# Fitting a nanobody to a bacterial metallophosphoesterase

This site on a bacterial metallophosphoesterase poses a mixed chemical problem. A strand offers backbone hydrogen bonds among hydrophobic side chains, while a nearby helix and glycine-rich loop present a more polar surface with charges of both signs. The binder, a nanobody, has to meet both at once. All structures and outcomes here are model predictions, so experiments might show different effects on binding.

Target sequence: MTGSVRVAAVGDLHCTKGSLGAFQTLFSRIGESADVLVLCGDLTDRGLADEARVLAKELQAVKMPKIAVLGNHDFESDAAADVVEILAHAEVTILDGTAVELSGVGFAGVKGFAGGFGERALQAWGEEPIKTFVRAAVDEALKLESALARLRTLGRVVLLHYAPVLDTVDGEPREIYPFLGSSRLEEPLNRYAASVVFHGHAHRGQPEGKTAGGVPVYNVALPLLQRLYPDRSPFRVVEIPAQSTAPAPPPVTASREPTQ

Starting nanobody: QVQLVESGGGLVQPGGSLRLSCAASGFTISDYIMGWYRQAPGKQRELVARFKSGGSTNYADSVKGRFTISGDNAKNTVYLQMNSLKPEDTAVYYCNALGVVPTEILRIQMYWGQGTQVTVSS

Numbering is sequential along each chain and follows no antibody scheme. Every replacement is in the binder, and each candidate is built from and compared with the current lead, initially the starting nanobody.

## CDR2 and the CDR3 strand

Asn58→Tyr changes a CDR2 residue that rests against Asn190 in a target helix. The replacement is predicted to improve binding, and this candidate becomes the current lead. Tyr58 keeps the packing and adds a hydrogen bond to Asn190. Binder Arg50 also gains a hydrogen bond to that residue's backbone, and binder Ile33 reaches target Val215. The larger aromatic side chain probably fills this spot more fully.

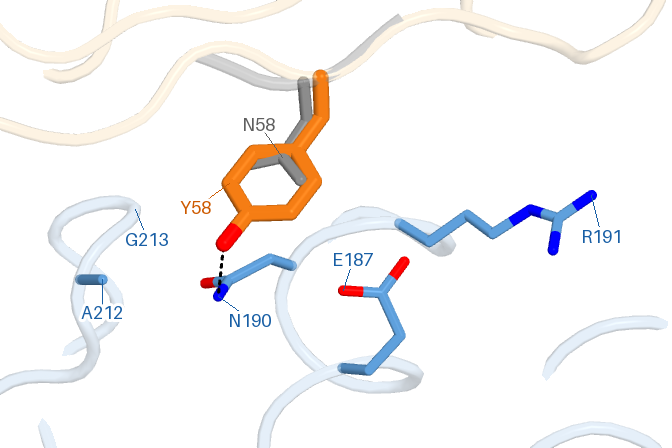
Asn58→Tyr beside Glu187, Asn190 and Gly213, with the old side chain gray, the new one orange and target residues blue. These views use one predicted model apiece and draw its polar contacts as dashes; the text counts only contacts that most of the models share.

Leu106→Ile/Ile108→Asp alters two CDR3 residues that form backbone hydrogen bonds with target Glu239. Leu106 lies against target Tyr218, Arg236 and Val238, and Ile108 against Val238, Ile240 and Pro241. The pair is predicted to impair binding severely and is dropped. No reliable pose emerges. A carboxylate among hydrophobic neighbours seems the likelier cause, though neither replacement is tested alone.

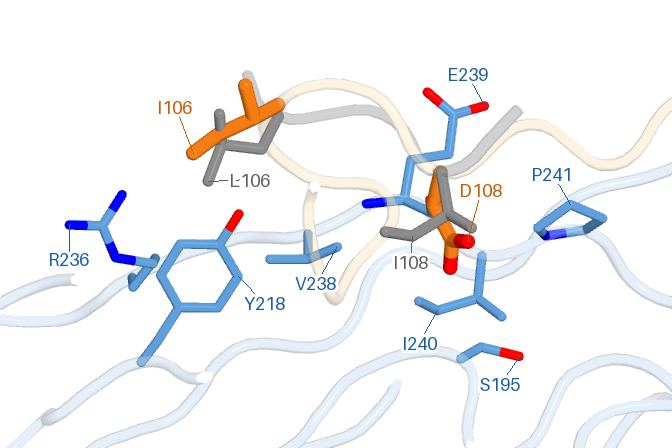
Leu106→Ile/Ile108→Asp laid onto the earlier pose, near target Tyr218, Val238 and Ile240.

Tyr58→Asn/Met110→Leu replaces the tyrosine bonded to target Asn190 and a CDR3 methionine touching target Leu154 and Pro241. Binding is predicted to be greatly impaired, so the lead stands. The pose shifts, Asn58 only grazes target Asn190 and Gly213, and Leu110 holds Leu154 but not Pro241. The contacts that Ile33 and Arg50 gained with Tyr58 vanish too. Undoing that earlier gain plausibly explains part of the loss.

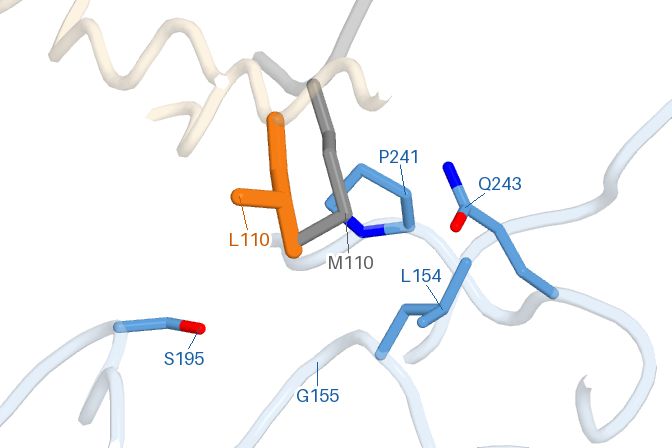
Met110→Leu near target Leu154 and Pro241.

In Gly55→Phe/Met110→Leu, the CDR2 glycine scarcely reaches target Ala212, while the methionine again starts against Leu154 and Pro241. This candidate is predicted to impair binding sharply and is set aside. It has no dependable pose to inspect. Glycine allows turn geometries that phenylalanine resists, so CDR2 may be distorted, but the leucine's share cannot be separated.

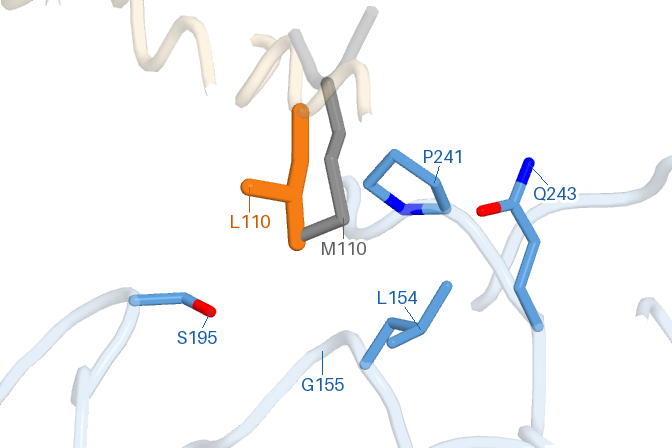
Met110→Leu with target Leu154, Ser195 and Pro241.

## The target's Val237 strand and Ala212 loop

Ile105→Val/Leu106→Ile changes adjacent CDR3 residues. Ile105 touches target Val237, and Leu106 contacts Tyr218, Arg236 and Val238 while pairing with the Glu239 backbone. Together they are predicted to improve binding, and both enter the current lead. Ile106 retains all of leucine's contacts, whereas Val105 only brushes Val237 and Glu239, so the contacts do not explain the gain. One possibility is that a second β-branched residue helps this stretch stay extended.

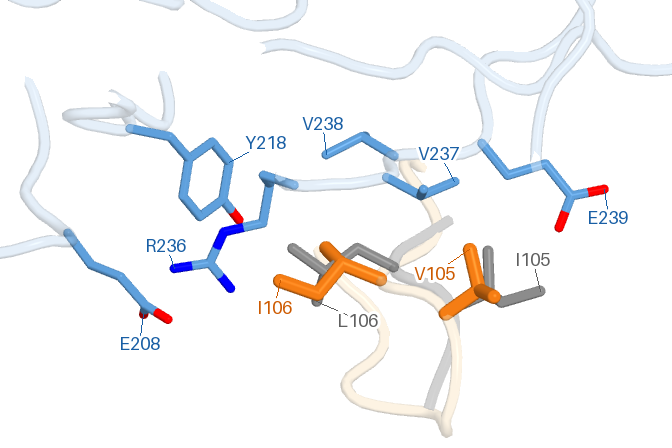
Ile105→Val/Leu106→Ile beside target Tyr218, Arg236, Val237 and Val238.

Ser56→Phe replaces a CDR2 serine that touches target Ala212 and shares a backbone hydrogen bond with it. Predicted binding is essentially unchanged, and serine stays. Phe56 spreads over target Ala212, Gly213 and Gly214, but the hydrogen bond goes and the pose moves. Binder Glu46 gains a salt bridge to target Arg191, while binder Arg50 loses its hold on Asn190 and Ala193. These and other exchanges appear to cancel.

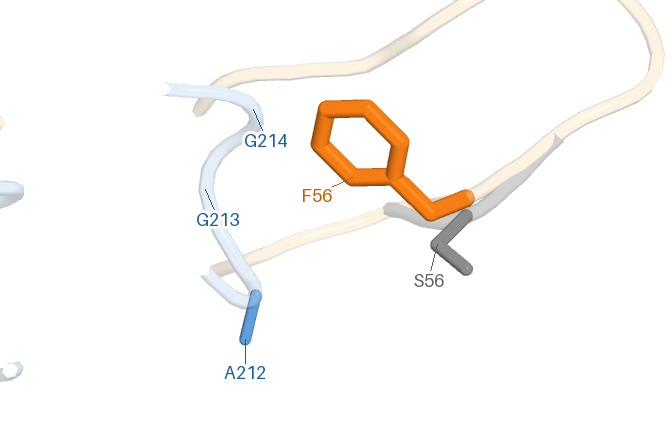
Ser56→Phe at target Ala212, Gly213 and Gly214, with the old binder laid onto the new pose.

Arg50→Leu/Ile106→Glu involves a CDR2 arginine that bonds to the backbone of target Asn190 and touches Ala193, plus the isoleucine against target Tyr218, Arg236 and Val238. The prediction is a large impairment of binding, and neither is kept. No credible pose is found. Leucine cannot supply arginine's side-chain hydrogen bond, and glutamate brings charge to a partly hydrophobic patch, so either could be responsible.

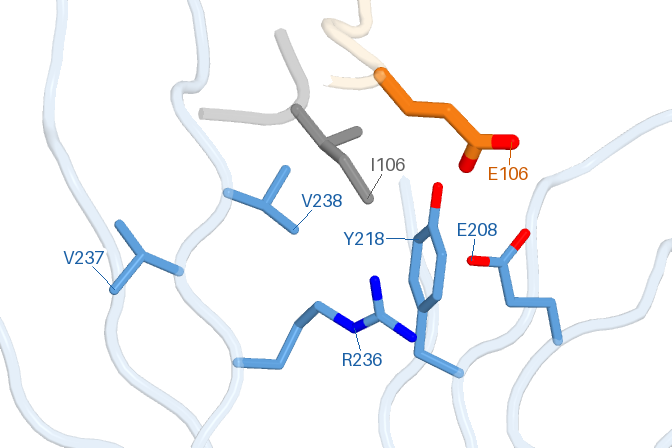
Ile106→Glu laid onto the earlier pose, near target Tyr218, Arg236 and Val238.

Lys52→Glu/Met110→Leu reverses the charge of a CDR2 residue lying on target Gly213 and Gly214, and shortens the side chain against Leu154 and Pro241. This combination is predicted to improve binding and becomes the current lead. Glu52 forms a salt bridge with target Lys210, and Leu110 keeps only Leu154. The pose shifts, bringing binder framework residues Tyr37 and Gln44 against target Ala193 and Ala149, respectively, while binder Ile33 leaves Val215 and Arg50 loses its bond to Asn190.

Lys52 sits near the like-charged Lys210 in the starting design, so turning repulsion into attraction is an appealing explanation, although the pair leaves the credit unassigned. Leu110 is evidently acceptable here, which casts more suspicion on its partners in the earlier candidates.

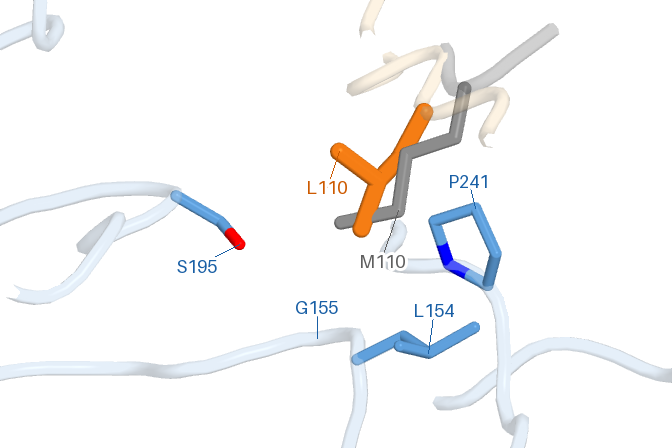
Met110→Leu next to target Leu154, Gly155 and Pro241.

Tyr58→Asn/Ile106→Pro changes two well-connected residues. Tyr58 now hydrogen-bonds to target Glu187 and Asn190 and touches Ala212 and Gly213. Ile106 contacts target Tyr218 and Val238 and pairs with the backbone of Val237 and Glu239. Binding is predicted to be badly impaired, and the lead is retained. The model finds no trustworthy pose. Proline lacks an amide hydrogen and probably disrupts strand pairing, compounding the loss of the aromatic ring.

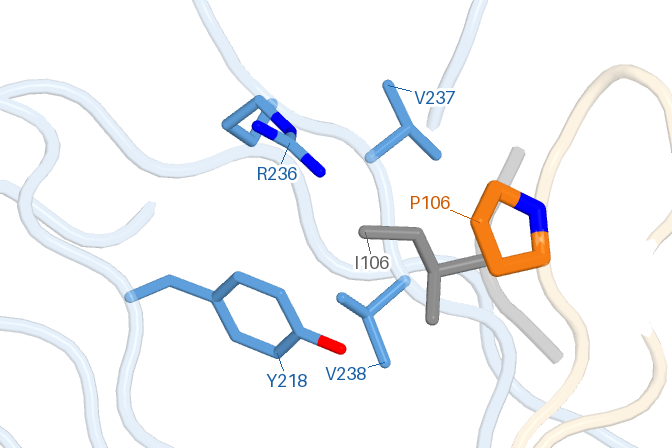
Ile106→Pro laid onto the earlier pose, beside target Tyr218, Val237 and Val238.

## Around the target's Lys210 and Gly214

Ile33→Gln/Val105→Lys replaces a CDR1 residue on target Gly214 and the valine that, in this lead, touches target Arg6 and Val237. The candidate is predicted to impair binding heavily and is discarded. Gln33 keeps its contact and even adds a hydrogen bond to the Gly214 backbone, but Lys105 hardly meets Val237. Lost packing and a positive charge near Arg6 may be the problem, though a cost from glutamine is not excluded.

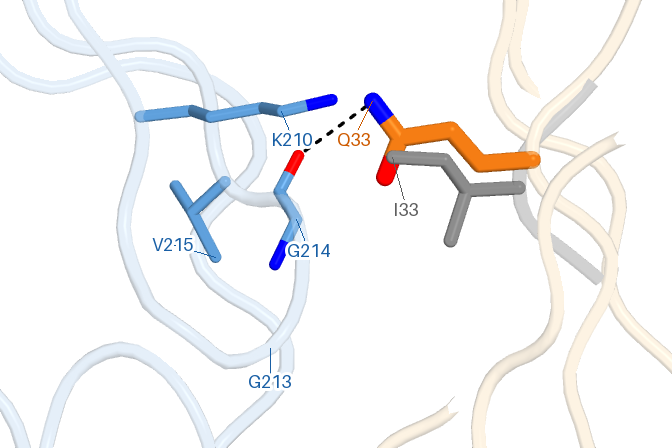
Ile33→Gln near target Lys210, Gly213 and Gly214.

Tyr58→Phe/Leu98→Phe removes the hydroxyl from the residue bonded to target Glu187 and Asn190, and enlarges a CDR3 leucine that skims target Ser195 and Gly214 through Pro216. Little change in binding is predicted, so the lead stays. Phe58 loses both hydrogen bonds but still covers Asn190, Ala212 and Gly213, while Phe98 settles against Ser195 and Pro216. The ring at 58 may matter more than its hydroxyl, unless Phe98 is masking a loss.

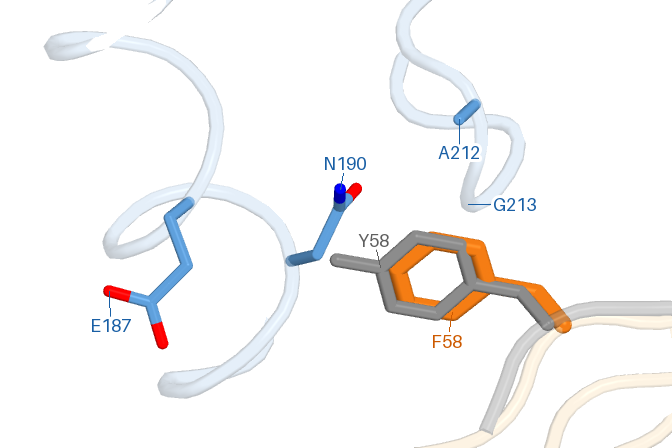
Tyr58→Phe among target Glu187, Asn190, Ala212 and Gly213.

Glu52→Gly removes the side chain that forms the salt bridge with target Lys210. It is predicted to impair binding, and glutamate is kept. Gly52 makes only a faint contact with target Ala212, and a new hydrogen bond from binder Tyr37 to the target's Asn190 backbone does not compensate. This single replacement supports a real role for the charge pair, though glycine may also loosen CDR2.

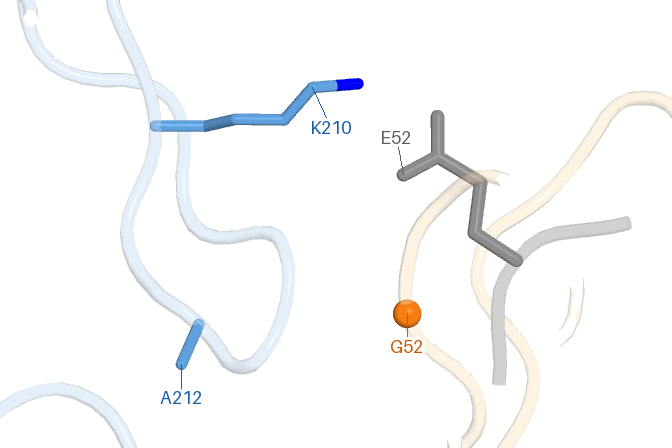
Glu52→Gly with target Lys210 and Ala212.

Ile33→Met/Ser56→His changes the residue on target Gly214 and a serine that no longer has a steady target contact. Predicted binding stays about level, and neither replacement is adopted. Met33 still lies on Gly214, His56 finds no lasting partner, and binder Glu46 picks up target Tyr192. Another hydrophobic side chain seems to serve at 33, while 56 appears to contribute little in this pose.

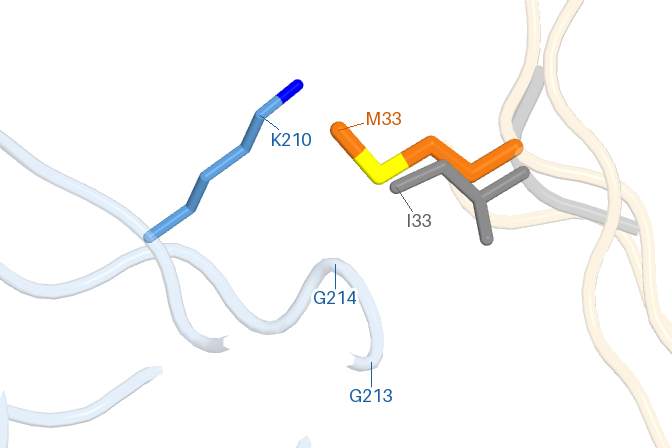
Ile33→Met beside target Lys210, Gly213 and Gly214.

## The CDR3 strand and the base of CDR2

Ile108→Gln/Leu110→Met alters the isoleucine that contacts target Val238 and Ile240 and pairs with the Glu239 backbone, along with the leucine on target Leu154. A large impairment of binding is predicted, so both are rejected. No convincing pose results. Methionine occupies 110 in earlier leads, making Gln108 the stronger suspect. Taken with the aspartate candidate, this suggests that even uncharged polarity suits the patch poorly.

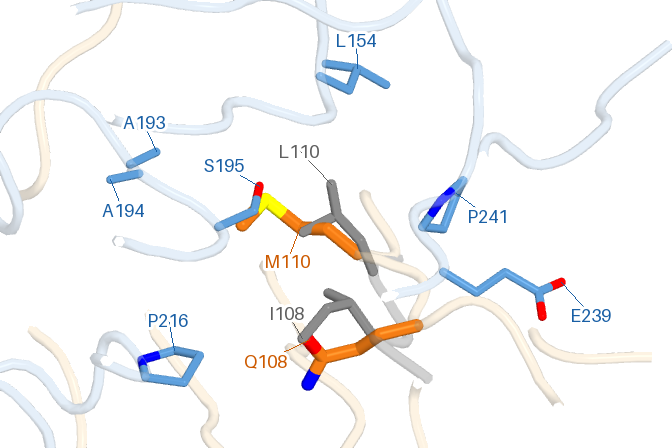
Ile108→Gln/Leu110→Met laid onto the earlier pose, near target Leu154, Glu239 and Pro241.

Arg50→Lys swaps a residue that now touches target Gly213 and hydrogen-bonds to its backbone. The swap is predicted to leave binding much the same, and arginine remains. Lys50 reproduces both contacts, suggesting that either long, positively charged donor can do the job.

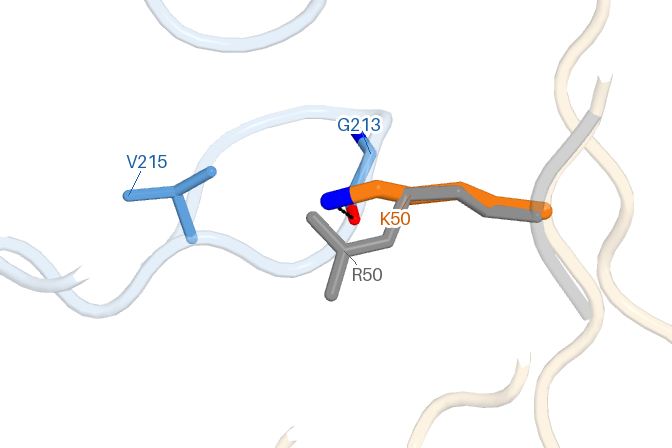
Arg50→Lys near target Gly213 and Val215.

The best design overall carries Lys52→Glu/Asn58→Tyr/Ile105→Val/Leu106→Ile/Met110→Leu. It is predicted to improve binding greatly over the starting nanobody, with a confidently modelled interface.

Final nanobody: QVQLVESGGGLVQPGGSLRLSCAASGFTISDYIMGWYRQAPGKQRELVARFESGGSTYYADSVKGRFTISGDNAKNTVYLQMNSLKPEDTAVYYCNALGVVPTEVIRIQLYWGQGTQVTVSS

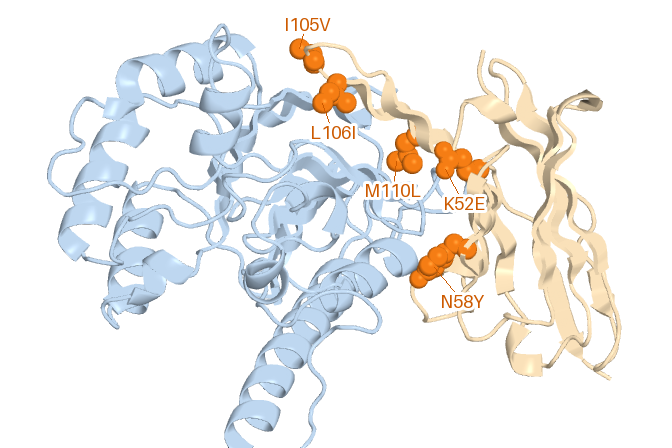
The whole final complex, with the target pale blue, the binder pale orange and side chains that differ from the start as orange spheres.

## What this target wants

The predictions favor a hydrophobic, extended CDR3 paired with the target backbone at Val237 and Glu239. Binder Val105, Ile106 and Ile108 cover target Val237, Tyr218, Val238 and Ile240, while Leu110 and framework Trp112 meet target Leu154.

On the polar side, they favor an aromatic ring at binder position 58 over target Asn190 and glutamate at 52 opposite target Lys210. Arginine or lysine serves at 50, bonding to the target's Gly213 backbone. Isoleucine or methionine fits at 33, and 56 tolerates varied side chains.

They disfavor asparagine at 58 and glycine at 52. Charged or polar residues at 105, 106 and 108, proline at 106, leucine at 50 and phenylalanine at 55 also look best avoided, although that evidence comes only from paired replacements.